Researcher: The target is a protein annotated as polyketide cyclase / dehydrase and lipid transport, possibly one domain of it.

Target sequence: MWTYEHSTDINASPARIWALFSDVPGWKHWNAGIEDIRMHGPFAVGTTFTMKPPGEDAFTSTLIEVVAQEVFTDETIIDGTRVVVTHRILPLAPDRAKVSYNTRITGPAAEDFGPMVTADFPDVLRALKRLAEQTTG

Starting nanobody, numbered sequentially along the chain: QVQLVETGGGLVQPGGSLKLSCAASGSTAYIKAMGWYRQAPGKQRELVATMRRYGGGSSEDSVKGRFTISRDNAKNTVYLQMNSLKPEDTAVYYCNAEKYLSKEKEYWGQGTQVTVSS

This is the structural model for those sequences.
Amino acid sequence: MWTYEHSTDINASPARIWALFSDVPGWKHWNAGIEDIRMHGPFAVGTTFTMKPPGEDAFTSTLIEVVAQEVFTDETIIDGTRVVVTHRILPLAPDRAKVSYNTRITGPAAEDFGPMVTADFPDVLRALKRLAEQTTG
Amino acid sequence: QVQLVETGGGLVQPGGSLKLSCAASGSTAYIKAMGWYRQAPGKQRELVATMRRYGGGSSEDSVKGRFTISRDNAKNTVYLQMNSLKPEDTAVYYCNAEKYLSKEKEYWGQGTQVTVSS
Repeated sequence: MWTYEHSTDINASPARIWALFSDVPGWKHWNAGIEDIRMHGPFAVGTTFTMKPPGEDAFTSTLIEVVAQEVFTDETIIDGTRVVVTHRILPLAPDRAKVSYNTRITGPAAEDFGPMVTADFPDVLRALKRLAEQTTG
Repeated sequence: QVQLVETGGGLVQPGGSLKLSCAASGSTAYIKAMGWYRQAPGKQRELVATMRRYGGGSSEDSVKGRFTISRDNAKNTVYLQMNSLKPEDTAVYYCNAEKYLSKEKEYWGQGTQVTVSS
């Protein structure tokens, strides 16, 4: 099993951060690792979404855990390798939270997919932080 | 799309050495492995050496002990150090990349000529 976690503190409410998480079509607006993305149902357990990284073929992921304002987890299986990414919001104050992306990978390509999947997480979380901290209402 | 650019080929005397370089550019995030193949006139292309991006490398038996593959992941580059060169090593050497998340599972460079002759 290959594992990795990256976290950042965000000066925004859990509700504000959750609004960005649950707007899956909007992820390409702030996540540079997404060229295109399509949600195949509501933001709920069992729904799949198809994501295309820049210059790469698309893949499909399944939501396997969704608890509003707390956590969502997606699962992607490619050639027998299982990639699970958990996105957690931990409240620190009414307008401040710690956000963590935790990755667990099992299967024959786990040691390859580990660094490949998680290399951009610091940049991705930095982009989320910038957007969540903007004054929008 | 991955672009592969080979350098370092040329003319060398038997017993000499060359170092080939292959730099990958474009969509390199999911490159699984890179390697070297060669093709002599009238022969099939054959594997020479391969290097996993996150793992080890190996050379084929026909060149083992003489050719060594190495990598620089920060530059998306692999190198082939060729020592004790023989006339039978004369070929076009092609860089190859294998990757995940691609309809095309392999990408090829244009090749670099290695000629071992007096």

Modeller: Every structure and outcome here is a computed prediction, with no binding measurements behind it.

Researcher: The binder's L101, in CDR3, rests against target F59 and forms a backbone-to-backbone hydrogen bond with D57. Is L101W likely to make the binder stickier?

Modeller: No, likely far less sticky, so the starting design remains the incumbent, the best so far. No reliable bound structure emerges. Tryptophan may be too bulky for the space beside F59.

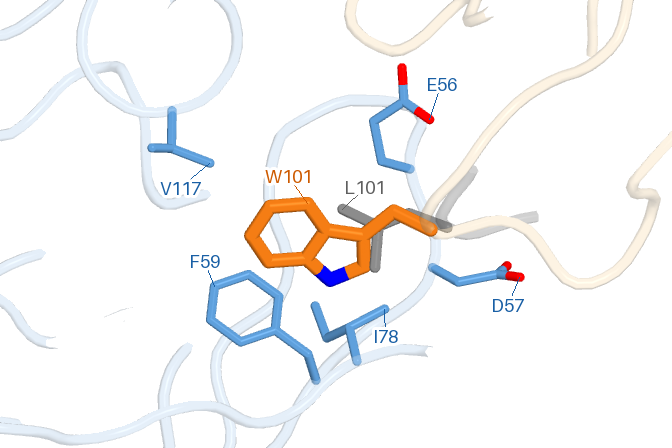
L101W near target D57, F59 and I78, with the old side chain gray, the new one orange and target residues blue. These views use one predicted model apiece and draw its polar contacts as dashes; the discussion ignores those that don't recur across predictions.

Researcher: The binder's A29, in CDR1, only grazes target E56 and M116. Would one anticipate weaker binding from A29I?

Modeller: No, comparable binding is anticipated, and the edit is not kept. Isoleucine still only grazes those residues, although binder L101 now reaches target I78. Extra hydrophobic bulk at 29 seems to find little to grip.

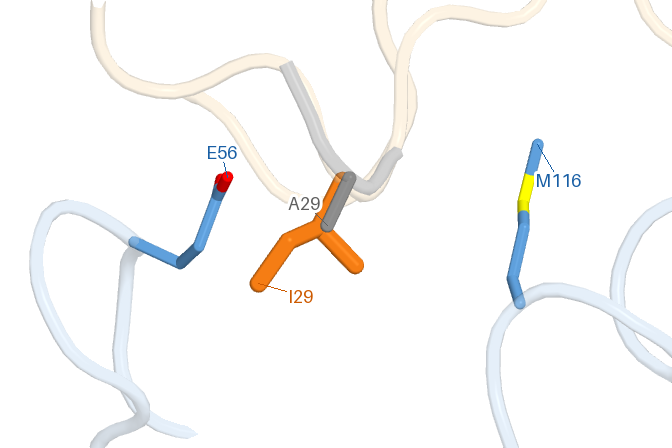
A29I beside target E56 and M116.

Researcher: The binder's S27, in CDR1, hydrogen-bonds to the backbone of target G55. Suppose it changes along with A29 and L101, as S27L+A29L+L101I. What happens to binding?

Modeller: Predicted binding drops sharply, and the variant has no dependable placement on the target. Leucine cannot make serine's side-chain hydrogen bond, and isoleucine branches closer to the backbone than L101 does, but the effects cannot be separated.

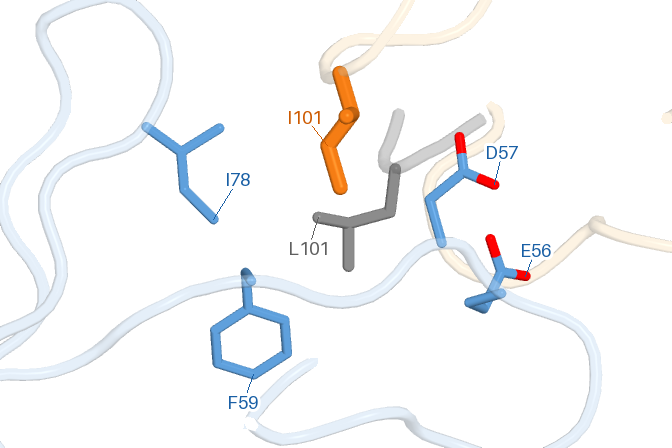
L101I near target E56, D57, F59 and I78.

Researcher: The binder's Y100, in CDR3, lies against target A109, D112, F113 and M116 and hydrogen-bonds to D112. Would you expect Y100I to destabilise the complex?

Modeller: Yes, it is likely much destabilised. Isoleucine keeps F113 and M116 but loses A109 and D112. New contacts from binder A29 to target E56 and binder K32 to D112 do not compensate. The site appears to need tyrosine's reach and polar tip as well as its hydrophobic surface.

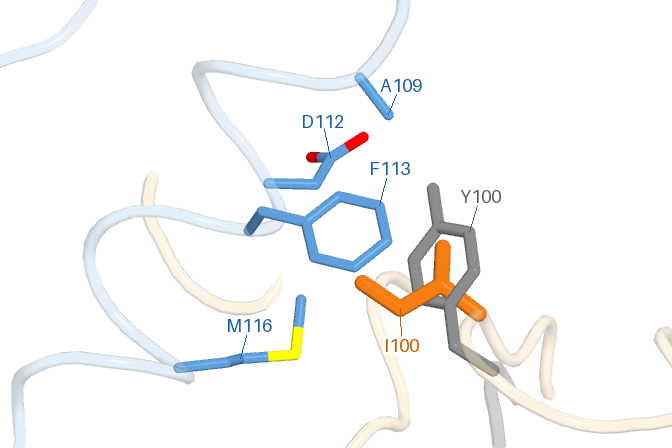
Y100I among target A109, D112, F113 and M116.

Researcher: Back at the binder's L101, beside target F59 and D57, what is the expected outcome of L101V?

Modeller: Probably diminished binding. Valine contacts I78 but gives up F59 and the D57 backbone bond. Binder S27 also loses its bond to G55, while A29 gains contact with target E56 and K105 forms a salt bridge with target D79. With tryptophan also faring poorly, leucine's size seems well matched here.

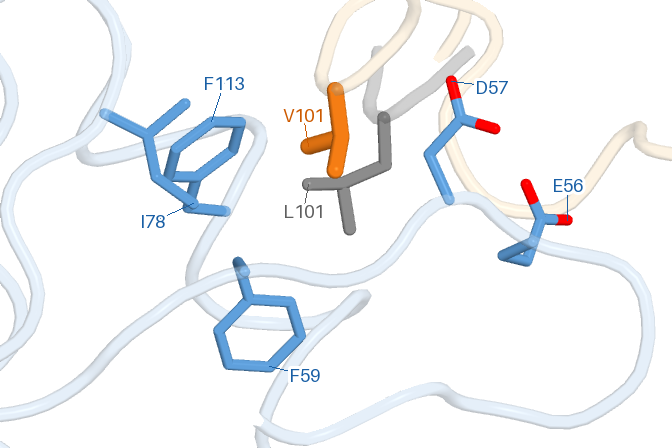
L101V near target D57, F59 and I78.

Researcher: Is S27G, which removes the binder side chain bonded to target G55, likely to make it stickier?

Modeller: Yes, likely stickier, and this variant becomes the incumbent. Glycine only brushes G55 and E56, but the backbone of binder A29 gains a hydrogen bond to E56. Glycine's flexibility may let CDR1 settle better against this target loop.

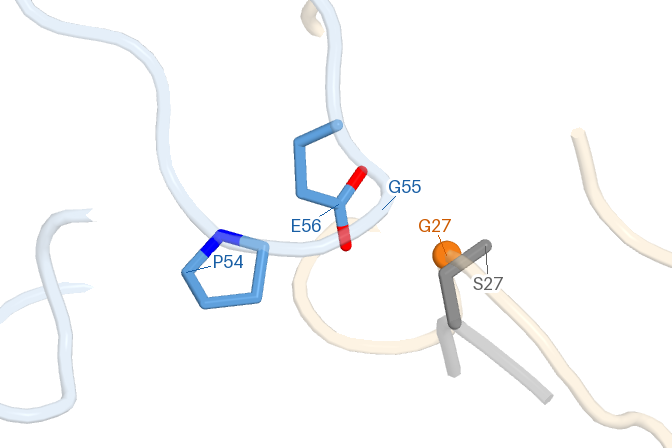
S27G beside target P54, G55 and E56.

Researcher: In this incumbent, G27 skims target G55 and E56, R52 in CDR2 forms a salt bridge with D112, and L101 contacts F59 and I78. Would one anticipate weaker binding from G27E+R52S+L101H?

Modeller: Yes, far weaker binding is anticipated, with no trustworthy bound structure. The variant puts an acid near E56, removes a salt bridge partner and sets a polar ring against hydrophobic residues. Any of these could contribute.

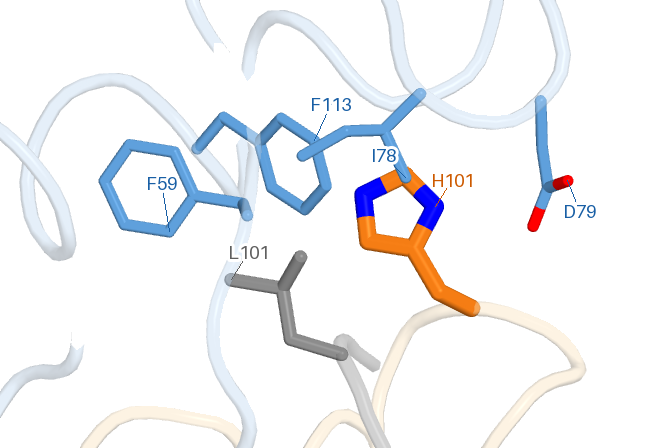
L101H near target F59, I78, D79 and F113, with the variant overlaid on the earlier design's pose.

Researcher: The binder's K32, in CDR1, makes only glancing contact with target D112 and M116. What happens to binding with K32L?

Modeller: It is predicted to fall steeply, and the binder finds no convincing position. Such light contacts do not explain that. Lysine's charge may matter near acidic D112, or the residue may support the loop's shape.

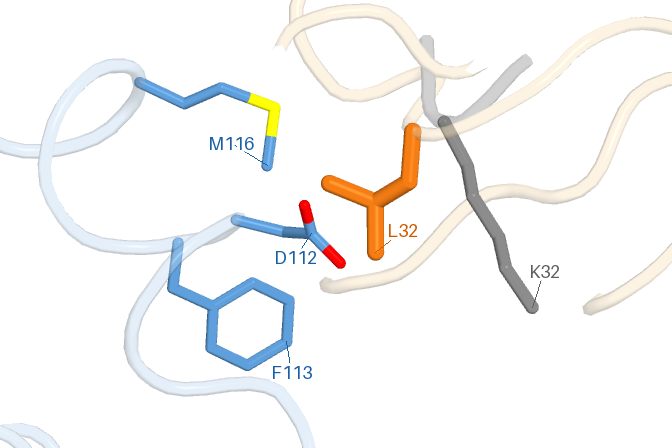
K32L near target D112, F113 and M116.

Researcher: In the binder's CDR2, R53 grazes target M116, while Y54 lies on P115 and M116. Adding the glycine beside G55, would you expect G27A+R53S+Y54V to destabilise the complex?

Modeller: Yes, likely by a wide margin. A27 stays at the fringe, S53 hydrogen-bonds to D112, and V54 sits against D112 instead of P115 and M116. Binder R52 loses its salt bridge and Y30 its contact with E56. Losing the ring that covers the target helix is a plausible cause, though it is not isolated.

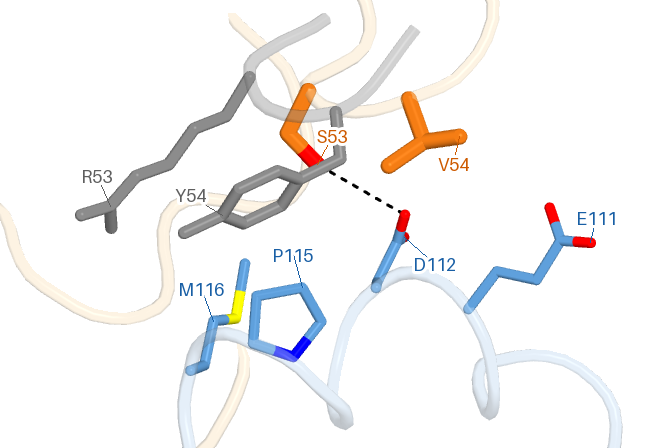
Y54V and R53S near target E111, D112, P115 and M116.

Researcher: The backbone of binder T28 hydrogen-bonds to target E56, next to G27, and K32 lies near D112. What is the expected outcome of G27Y+T28K+K32F?

Modeller: Probably greatly diminished binding, with no credible bound arrangement. Larger side chains at 27 and 28 could distort CDR1, and lysine 32 is lost again, so no single edit can be blamed.

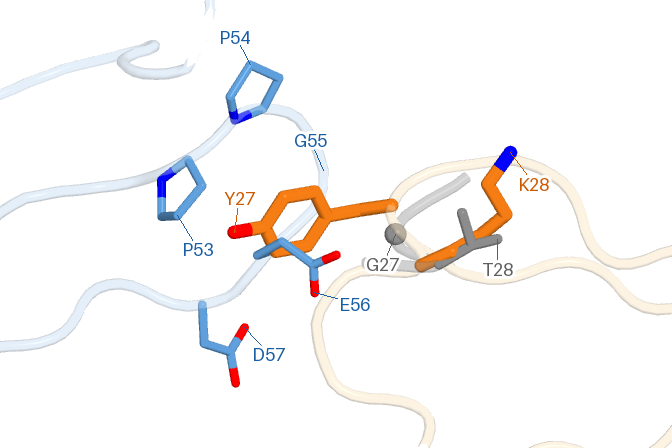
G27Y and T28K beside target P53 through D57, with the variant overlaid on the earlier design's pose.

Researcher: The binder's Y30, in CDR1, nestles against target E56 and M116. Is Y30H likely to make it stickier?

Modeller: No, likely much less sticky, and its placement becomes uncertain. Histidine is smaller and more polar, so it may poorly fill the space between the target's loop and helix.

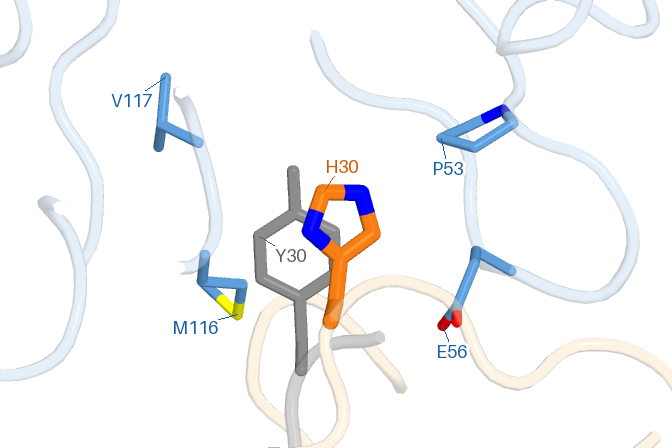
Y30H near target P53, E56, M116 and V117.

Researcher: Binder Y100 still spans target A109, D112, F113 and M116. Would one anticipate weaker binding from Y100V?

Modeller: Yes, much weaker binding is anticipated. Like isoleucine, valine retains only F113 and M116. Binder K32 gains a salt bridge with D112, but that apparently cannot replace the ring and its hydrogen bond.

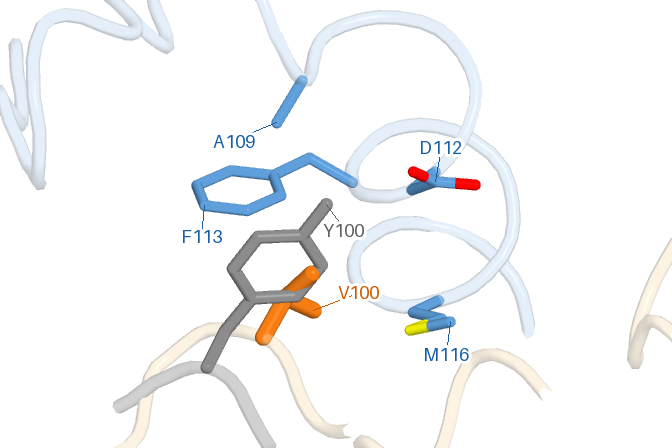
Y100V among target A109, D112, F113 and M116.

Researcher: Suppose T28N alone is introduced, where the binder's backbone bonds to target E56. What happens to binding?

Modeller: Predicted binding decreases greatly, and no well-defined complex emerges. The contact does not explain this, since asparagine has the same backbone groups. Threonine's branched side chain may help hold CDR1 in shape.

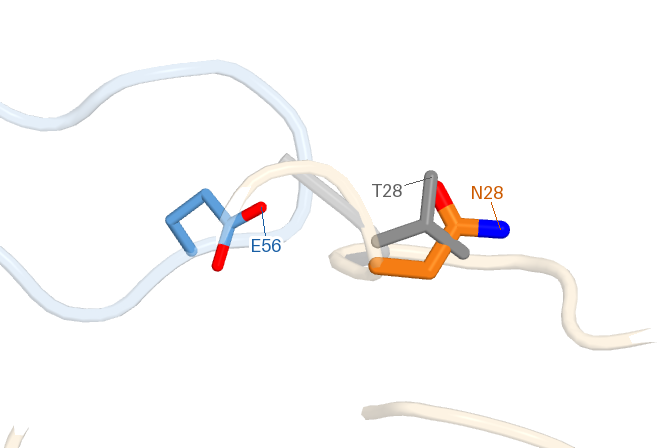
T28N beside target E56, with the variant overlaid on the earlier design's pose.

Researcher: Would you expect Y100H to destabilise the complex, given the binder tyrosine's packing on the target and its bond to D112?

Modeller: Yes, it is likely destabilised, though less than with isoleucine or valine. Histidine keeps the hydrogen bond and contacts with D112, F113 and M116, but loses A109. Binder Y30 gains contact with F113. A smaller ring that can hydrogen-bond seems to do part of tyrosine's job.

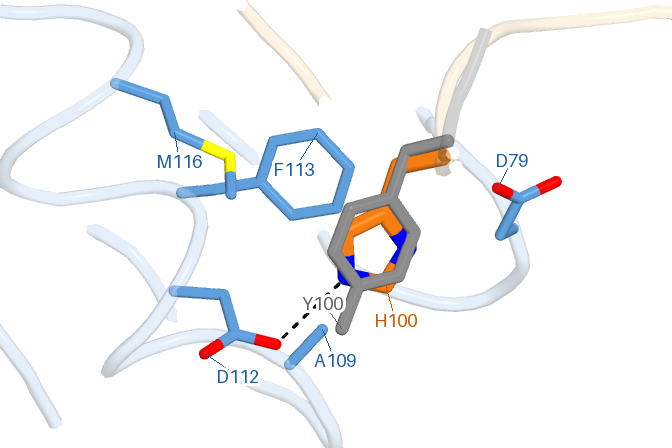
Y100H near target A109, D112, F113 and M116.

Researcher: What is the expected outcome of Y100Q at that same site by target D112 and F113?

Modeller: Probably much poorer binding, without a reliable bound structure. Glutamine can donate hydrogen bonds but is flexible and has no ring, which suggests that polarity alone is insufficient.

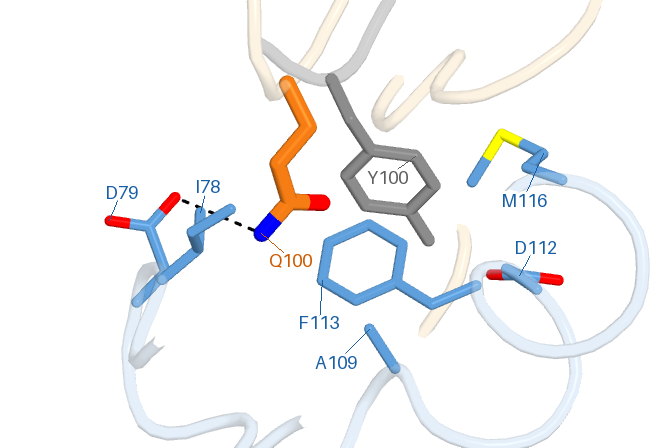
Y100Q near target A109, D112, F113 and M116.

Researcher: G27S+Y30F+Y100F restores the binder's serine beside target G55 and removes the hydroxyls from Y30, by E56, and Y100, bonded to D112. Is it likely to be stickier?

Modeller: No, likely far less sticky. Both rings keep their packing partners, but the hydrogen bond to D112 disappears, and S27 only brushes G55 and E56. That fits a role for the Y100 hydroxyl, although reversing the favorable glycine edit and altering Y30 could also contribute.

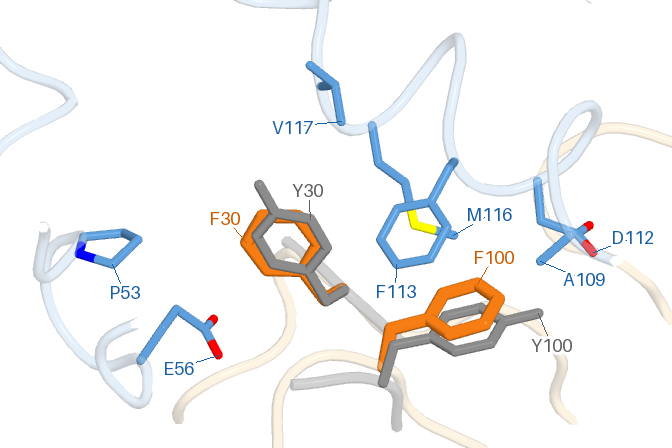
Y100F and Y30F near target E56, D112, F113 and M116.

Researcher: Binder A29 bonds through its backbone to target E56, Y54 covers P115 and M116, and S102, in CDR3, grazes D57. Would one anticipate weaker binding from A29R+Y54F+S102D?

Modeller: No, one would anticipate better binding, and this becomes the incumbent. R29 keeps the E56 bond, hydrogen-bonds to the backbones of M116 and V117, and forms a salt bridge with D120. F54 preserves the P115 and M116 packing. D102 contacts D57 and bonds to its backbone, despite sitting near the like charges of E56 and D57, and binder L101 also gains contact with D57. Arginine's reach to polar partners is an appealing explanation, since isoleucine there changed little, but the edits share the credit.

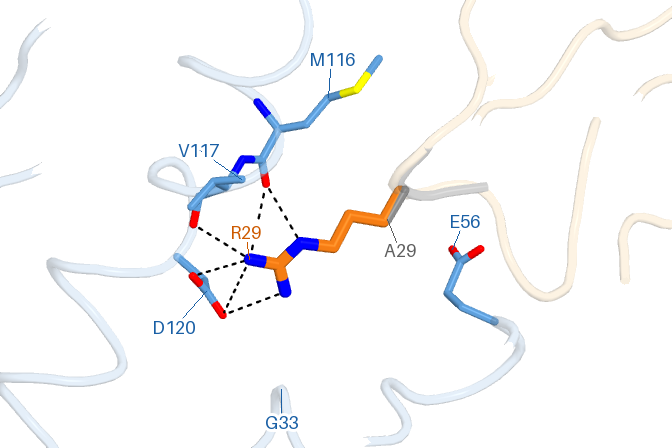
A29R near target E56, M116, V117 and D120.

Researcher: Which design is best overall?

Modeller: The one carrying S27G+A29R+Y54F+S102D, which has a confidently modelled interface and is predicted to bind better than the start.

Its sequence: QVQLVETGGGLVQPGGSLKLSCAASGGTRYIKAMGWYRQAPGKQRELVATMRRFGGGSSEDSVKGRFTISRDNAKNTVYLQMNSLKPEDTAVYYCNAEKYLDKEKEYWGQGTQVTVSS

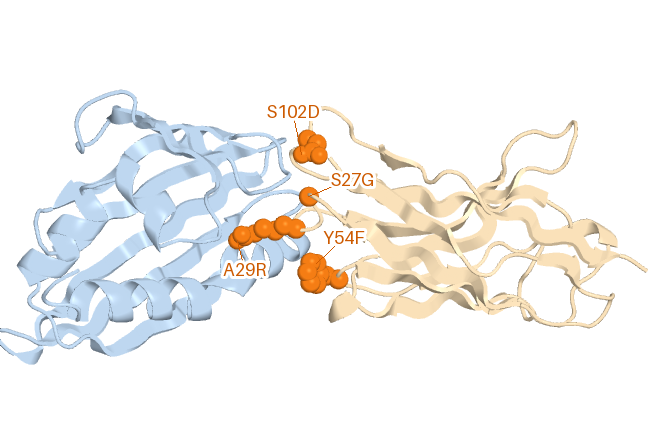
The final complex, with the target pale blue, the binder pale orange and side chains that differ from the start as orange spheres.

Researcher: What does this target want from a binder?

Modeller: The predictions favor hydrophobic packing around the target's F113, P115 and M116 and its F59 and I78, bordered by polar contacts to its acids. On the binder, they favor tyrosine at 100 for both ring and D112 hydrogen bond, leucine at 101, tyrosine at 30 and an aromatic ring at 54. In CDR1 they favor glycine at 27, threonine at 28 and lysine at 32.

Arginine at 29, reaching target D120, and aspartate at 102 are supported only together with F54. Binder K99 and K105 pair with target E56 and D79 in the final model, though neither was varied.

The predictions argue against shrinking Y100 or Y30, making L101 much bulkier or smaller, and assuming that a residue with little side-chain contact, such as T28 or K32, is free to change.